Side-chain changes in a minibinder against a Cytophagales PAS fold-containing protein

The target is a PAS fold-containing protein from Cytophagales.

Target sequence: MEVNAQQQLLKLLPLFHRSPVAMARVDAQGFIHQLNPKAVQLMMPMVAHLGLSGDNLLDTLTGFLPSVGRAVTNFKPEFGMIIEQEPYRIRLMIDSTLIERQFSLTVEKISSDSLLIFFEDLTDLLTKVNLLHQRS

Starting binder sequence: MAKLIKRLFKDLFEIFKKYGIKIGKDDEFIDQLYDDLFDELAEKIVILENPEKLSEEEEDKVIDEFLKDAKIFVEERVKEFKAKQQ

Here is the predicted structure of the unmutated complex.
């Protein structure tokens, strides 16, 4: 039974791991329980800039976006959508390089102790939109 | 999983600094590196995402083994990347 379940999870991993959408599941305090590679990629510059340990995604996001922390804290229902595809922009300096990130953030409470966090990096799309406008 | 992520970021930042990998400039390589790392160590990731059946000592052992393997994997890829930049 457990061996079959573990093998089924391994067959599903490419769908989760190769998704272009960053996905994570955290507990009510923001500590990471699951994440895919895209989520690691988006988190890494923020963790590096803030000097945080990186084990808490809500702390990381709140460090740049205090409104995200407030939205989670103020959400009283037992489950539901806390943030639905809201655009955010952050600027950070790593090793004297200015990095700008723009992303769409979704935060959903799925139980009293679990949140799903989805974010999609919009930086490349917005750069391409700028290039298209310059051509016209 | 939180314990793993904390230690993984620390190790990766040290490796990137050691070999001159720049977050913000080498992002295509870094992004591919994460995809490959998760694929390479998928079985250990599944175990650490479902730790209920592990003692704290067993979980720490899996974390230590993951990080050992991840460090070797990452260093080999970083060295190859830097060699190709010449």
């Amino acid at each position: 039974m457990e061996v079959n379940a573990q093998q089924q999870l391994l067959k599903l991993l490419p769908l989760f791991h190769r998704s272009p959408v960053a996905m994570a599941r955290v507990d009510a305090q923001g500590f990471i329980h699951q994440l895919n590679p895209k989520a690691v990629q988006l988190m890494m510059p923020m963790v590096a800039h803030l000097g945080l340990s990186g084990d808490n995604l809500l702390d990381t996001l709140t460090g740049f976006l205090p409104s995200v922390g407030r939205a989670v804290t103020n959400f009283k229902p037992e489950f539901g959508m806390i943030i639905e595809q809201e655009p955010y922009r952050i600027r950070l300096m790593i090793d004297s390089t200015l990095i700008e990130r723009q992303f769409s953030l979704t935060v959903e409470k799925i139980s009293s102790d679990s949140l799903l966090i989805f974010f999609e990096d919009l930086t490349d799309l917005l750069t391409k939109v700028n290039l298209l406008h310059q051509r016209s | 999983m939180a314990k793993l992520i904390k230690r993984l970021f620390k190790d990766l930042f040290e490796i990137f600094k050691k070999y001159g990998i720049k977050i913000g400039k080498d992002d295509e390589f870094i992004d591919q590196l994460y995809d490959d790392l998760f694929d390479e160590l998928a079985e250990k990731i599944v175990i650490l995402e479902n730790p209920e059946k592990l003692s704290e000592e067993e979980e720490d052992k899996v974390i230590d083994e993951f990080l050992k393997d991840a460090k070797i994997f990452v260093e080999e890829r970083v060295k190859e990347f830097k060699a190709k930049q010449q």

All structures and binding effects here are computed rather than measured, so the predictions may be mistaken.

Round 1. Ile47Val shortens a side chain in the binder's second helix that only grazes target Gln6. Predicted binding is about the same, and the starting design remains the parent. Val47 grazes Gln6 too, while binder Val46 loses its contact with target Leu10 and binder Lys53 loses its salt bridge to target Glu2. Neither those contacts nor the missing methyl group seems to count for much.

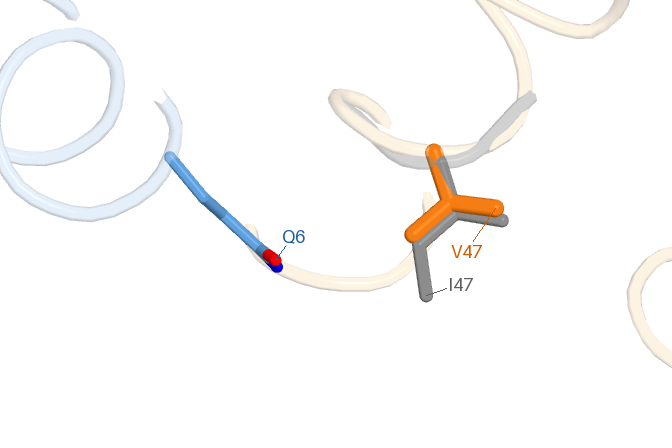
Ile47Val beside target Gln6, with the old side chain in gray, the new one in orange and the target in blue. Dashes in these pictures mark polar contacts in a single prediction; the text goes by what most predictions agree on, which may be fewer bonds.

Round 2. Met1Ile changes the binder's N-terminal residue, which lies against target Ile32, His33 and Leu35 on a strand. The variant is predicted to bind more weakly, so Met1 stays. The model cannot place Ile1 with confidence, which leaves the cause uncertain. Flexible methionine may follow the strand's surface in a way that isoleucine, branched close to the backbone, cannot.

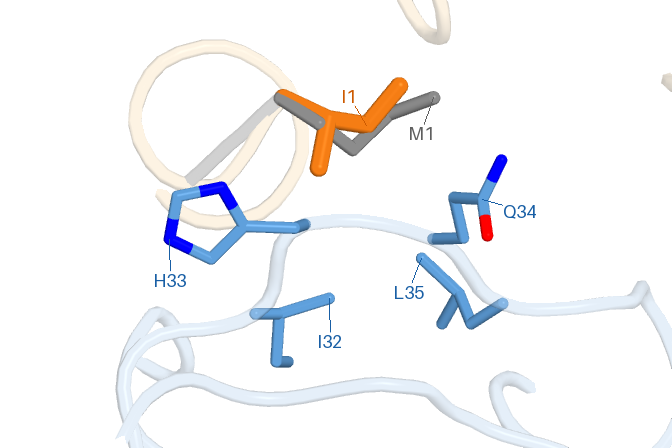
Met1Ile with target Ile32, His33, Gln34 and Leu35.

Round 3. Glu43Val removes a charge from the binder's second helix, where the glutamate rests on target Leu10. The model sees little difference in binding, and the parent is retained. Val43 still meets Leu10, and binder Val46 and Lys53 lose the same contacts as in round 1. A nonpolar partner for leucine is chemically reasonable, but this spot may be too peripheral to matter.

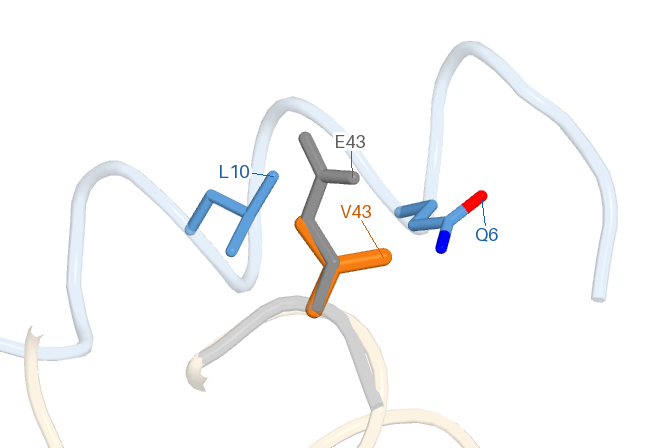
Glu43Val near target Gln6 and Leu10.

Round 4. Phe38Tyr adds a hydroxyl to a ring in the binder's second helix that touches target His17, Pro37 and Val40. Binding is predicted to be essentially unchanged, and Phe38 stays. Tyr38 keeps His17 and Pro37 but no longer reaches Val40. The ring common to both residues probably does the useful work, and the hydroxyl finds no hydrogen bond to the target.

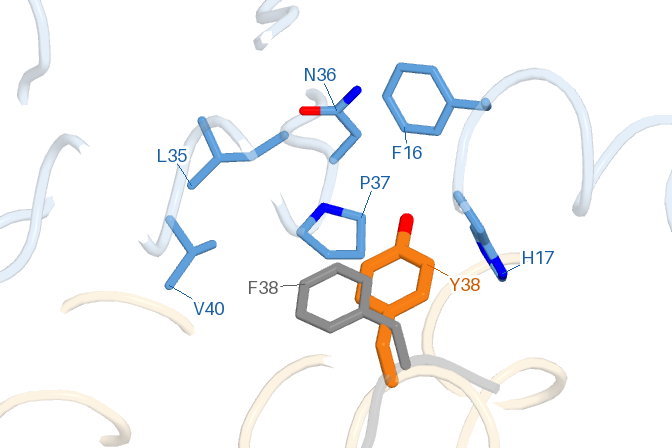
Phe38Tyr among target Phe16, His17, Leu35, Asn36, Pro37 and Val40.

Round 5. Asp35Val replaces an acid in the binder's second helix that hydrogen-bonds to target Gln41. The change is predicted to strengthen binding, and this variant becomes the parent. Val35 gives up the hydrogen bond and sits against target Pro37. Covering the nonpolar proline ring is plausibly worth more than a polar bond for which aspartate must shed some of its water.

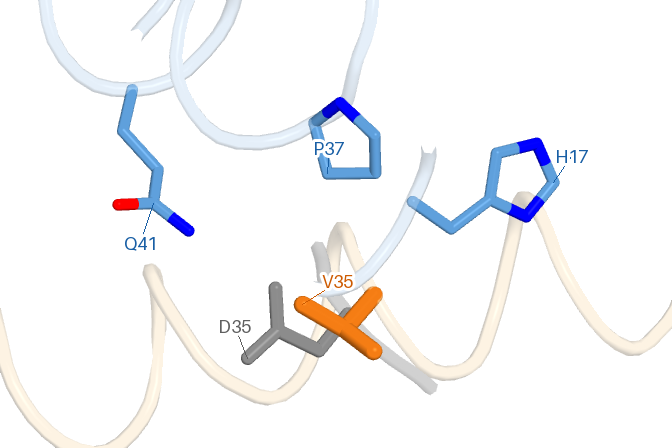
Asp35Val with target His17, Pro37 and Gln41.

Round 6. Ile5Met alters a residue in the binder's first helix that contacts target Ile32 and Leu35. This design is predicted to bind more tightly and takes over as the parent. Met5 holds both contacts and extends to target Val40. Its longer, unbranched chain likely fills this hydrophobic patch more completely.

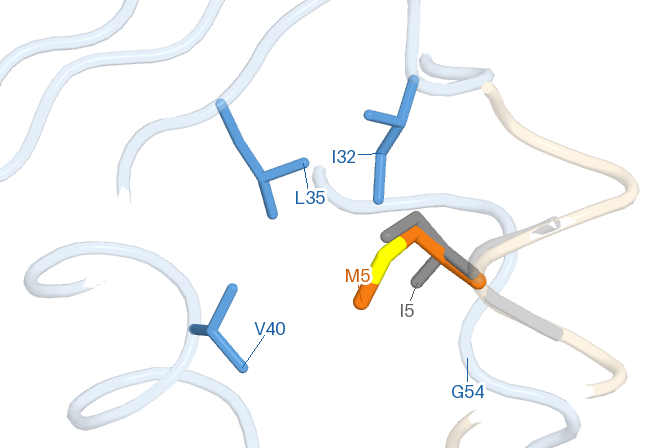
Ile5Met with target Ile32, Leu35, Val40 and Gly54.

Round 7. Asp31Phe puts an aromatic ring in the binder's second helix, where the aspartate touches target Gln41 and makes a backbone hydrogen bond to it. The change is predicted to strengthen binding greatly and is carried forward. Binder Phe31 lies against target Pro37 and Lys38. Elsewhere, binder Asp27 takes up a backbone hydrogen bond to Gln41, binder Tyr34 reaches Pro37, and binder Leu12 meets target Met44. Binder Lys6, Phe13 and Ile23 lose touch with target Asp55, Val47 and Met44, respectively. The gain probably comes from burying the ring against proline and the hydrocarbon stem of lysine, though the wider rearrangement may contribute.

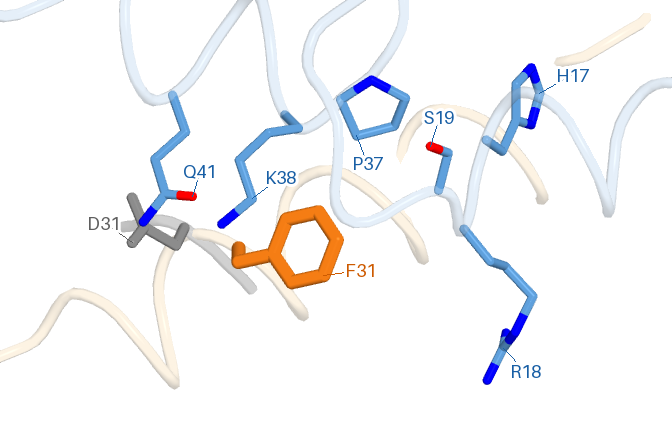
Asp31Phe among target His17, Arg18, Ser19, Pro37, Lys38 and Gln41.

Round 8. Phe13Ile removes a ring from the binder's first helix that contacts target Met44 and Ala48. By the model, the variant is about as likely to bind as the parent, which is kept. Ile13 reaches the same residues, while binder Ile30 gains target Gln41 and binder Tyr34 loses Met44. A sizeable nonpolar side chain appears sufficient here, aromatic or not.

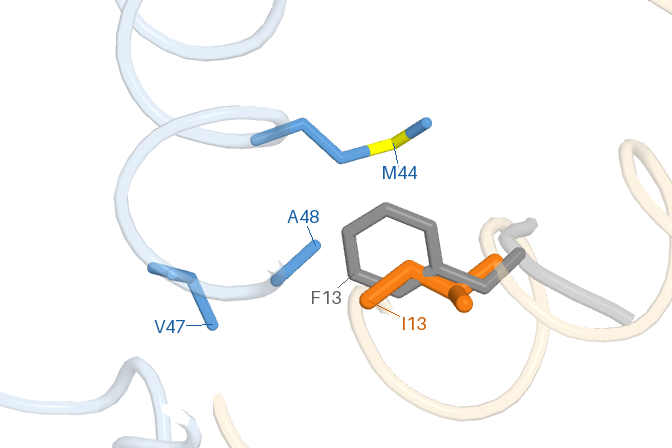
Phe13Ile beside target Met44, Val47 and Ala48.

Round 9. Phe31Lys swaps the binder ring lying on target Pro37 and Lys38 for a flexible, positively charged chain. This is predicted to weaken binding, so the phenylalanine stays. Lys31 leaves both partners and touches target Gln41, while binder Ile23 picks up target Ile94. Like the earlier aspartate, lysine fails to cover the proline, which suggests that nonpolar contact is what this position needs. Repulsion from target Lys38 may add to the cost.

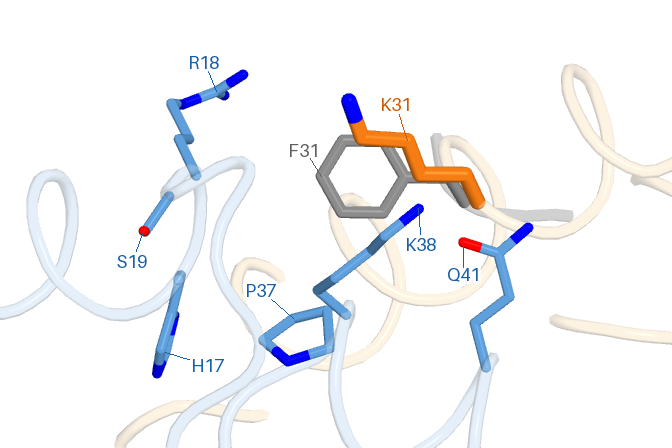
Phe31Lys among target His17, Arg18, Ser19, Pro37, Lys38 and Gln41.

Round 10. Lys53Arg exchanges one positive side chain for another in a binder loop that, in this parent, makes no lasting contact with the target at this position. Predicted binding holds level, and the change is not adopted. Arg53 finds no stable partner either. The salt bridge to target Glu2 in the starting design is absent with both residues and was probably marginal.

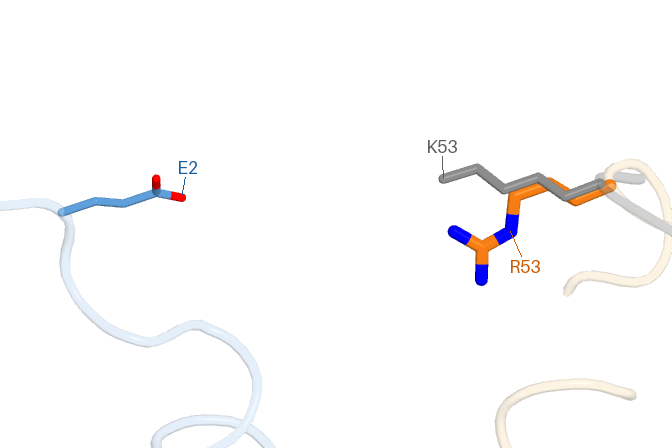
Lys53Arg shown with target Glu2.

Round 11. Val35Ile enlarges a residue in the binder's second helix that now touches target Arg18 as well as Pro37. The variant is predicted to bind about as tightly as the parent, and Val35 stays. Ile35 keeps both contacts, with binder Val46 gaining target Leu9 and binder Tyr34 losing target Met44. Valine seems already to cover the useful surface.

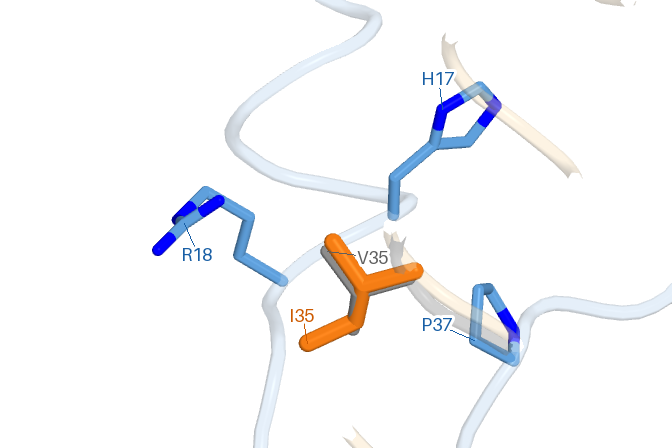
Val35Ile with target His17, Arg18 and Pro37.

Round 12. Glu43Leu changes a glutamate in the binder's second helix that has no persistent target contact in this parent. The computed effect on binding is negligible, so the parent stands. Leu43 reaches target Leu10, and binder Ile30 and Val46 gain target Gln41 and Leu9, respectively, while binder Phe9 loses target Val40. With glutamate, valine and leucine faring alike, contact with Leu10 appears to offer little.

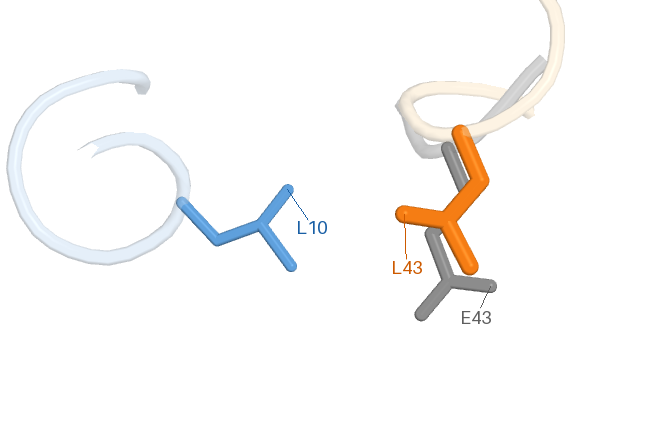
Glu43Leu beside target Leu10.

Round 13. Val46Ala trims a side chain in the binder's second helix that just brushes target Leu10 and Leu13. Modelled binding is largely unaffected, and the parent is kept. Ala46 has no consistent contact with the target. That so little follows suggests this stretch of the binder lies outside the core of the interface.

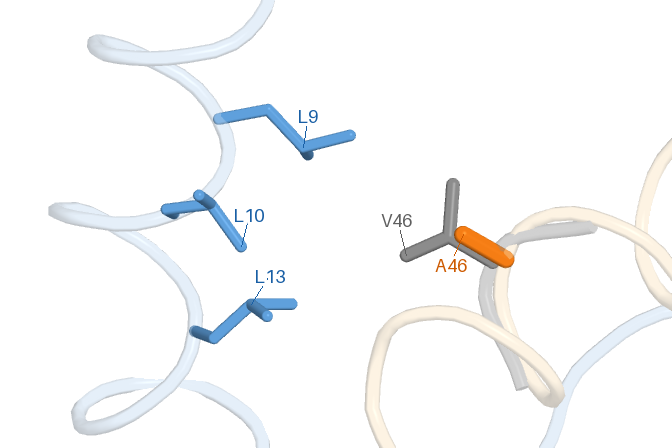
Val46Ala near target Leu9, Leu10 and Leu13.

Round 14. Met5Glu places an acid in the binder's first helix, where methionine touches target Ile32, Leu35 and Val40. The variant is predicted to bind far more weakly and is dropped. Glu5 retains only Ile32. Binder Met1, Ala2 and Phe9 lose target Ile32, Asp55 and Val47, respectively, although binder Lys6, Phe13 and Ile23 regain the contacts lost in round 7. The likely cost is lost packing together with a charge drawn out of water into a hydrophobic patch that accepts isoleucine and prefers methionine.

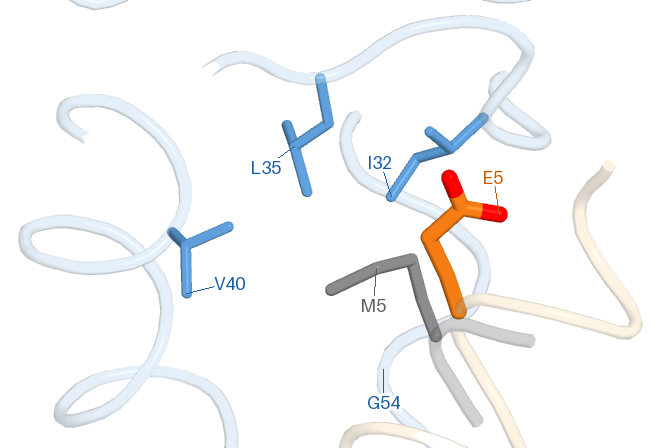
Met5Glu with target Ile32, Leu35, Val40 and Gly54.

Round 15. Glu49Thr shortens a residue in the binder's second helix that both touches and hydrogen-bonds to target Gln34. The model finds binding about equally likely, and Glu49 stays. Thr49 keeps the contact without the hydrogen bond. That bond probably adds little, perhaps because water can satisfy the same groups.

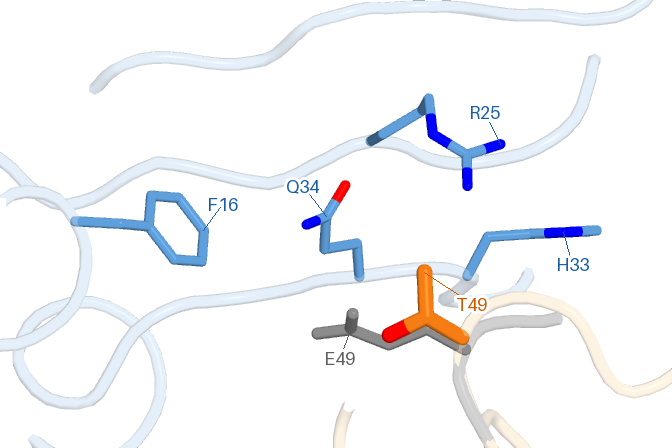
Glu49Thr among target Phe16, Arg25, His33 and Gln34.

Round 16. Leu12Phe brings a ring into the binder's first helix, where leucine rests against target Met44. No clear shift in binding is predicted, and the change is left behind. Phe12 only skims Met44 despite its greater size. Binder Phe9, Phe13 and Phe16 already contact that methionine in the parent, which may leave position 12 a minor role.

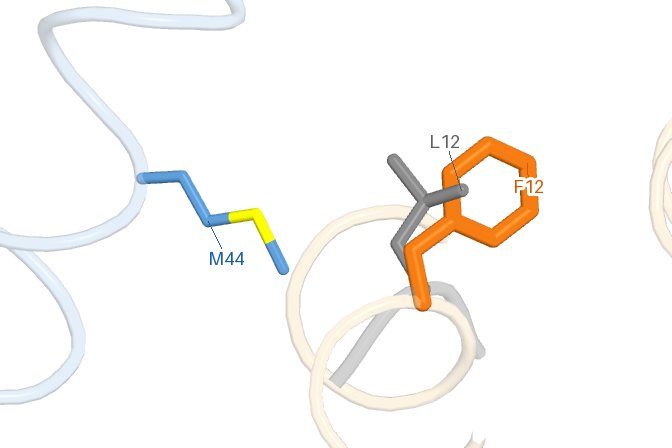
Leu12Phe beside target Met44.

Round 17. Ile23Leu moves the branch point of a binder loop residue that contacts target Pro45. Predicted binding is comparable to that of the parent, which is retained. Leu23 keeps Pro45 and adds target Met44 and Ile94. Meanwhile, target Val47 passes from binder Phe9 to Phe13, and binder Tyr34 loses Met44. The gains and losses may simply offset each other.

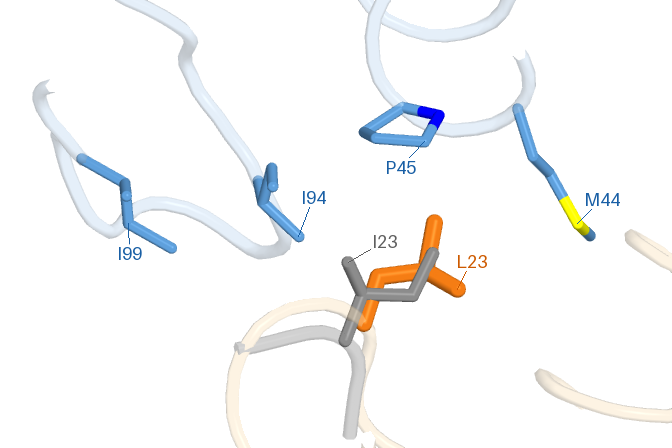
Ile23Leu with target Met44, Pro45, Ile94 and Ile99.

The best design of the series is the one from round 7. It carries Ile5Met, Asp31Phe and Asp35Val and is predicted to bind far more tightly than the start, with an interface that is modelled confidently.

Final binder sequence: MAKLMKRLFKDLFEIFKKYGIKIGKDDEFIFQLYVDLFDELAEKIVILENPEKLSEEEEDKVIDEFLKDAKIFVEERVKEFKAKQQ

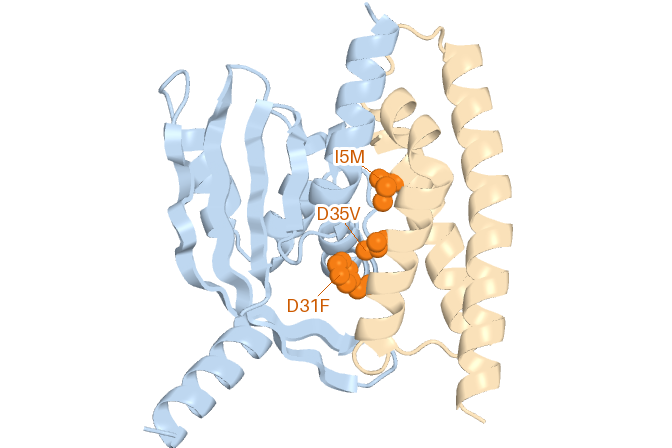
The whole final complex, with the target in pale blue, the binder in pale orange and the side chains changed by Ile5Met, Asp31Phe and Asp35Val as orange spheres.

The predictions favor a binder that covers this target's nonpolar patches with well-fitted nonpolar side chains. Around target Pro37, that means phenylalanine at binder position 31, valine or isoleucine at 35, and phenylalanine or tyrosine at 38. Along target Ile32 and its neighbors, methionine is preferred to isoleucine at binder positions 1 and 5, and at 5 it also reaches target Val40. Binder Phe9, Leu12, Phe13, Phe16 and Tyr34 surround target Met44, and positions 12 and 13 each tolerate the other hydrophobic residue tried.

The final model also has polar links, including a backbone hydrogen bond from binder Ala2 to target Ile32 and salt bridges from binder Asp27 and Asp39 to target Arg101 and Arg18, respectively, though no round tests their worth. The changes tried at binder positions 23, 43, 46, 47, 49 and 53 make little predicted difference. The predictions argue against isoleucine at position 1, aspartate at 35, a charge of either sign at 31, and an acid in the hydrophobic patch at position 5.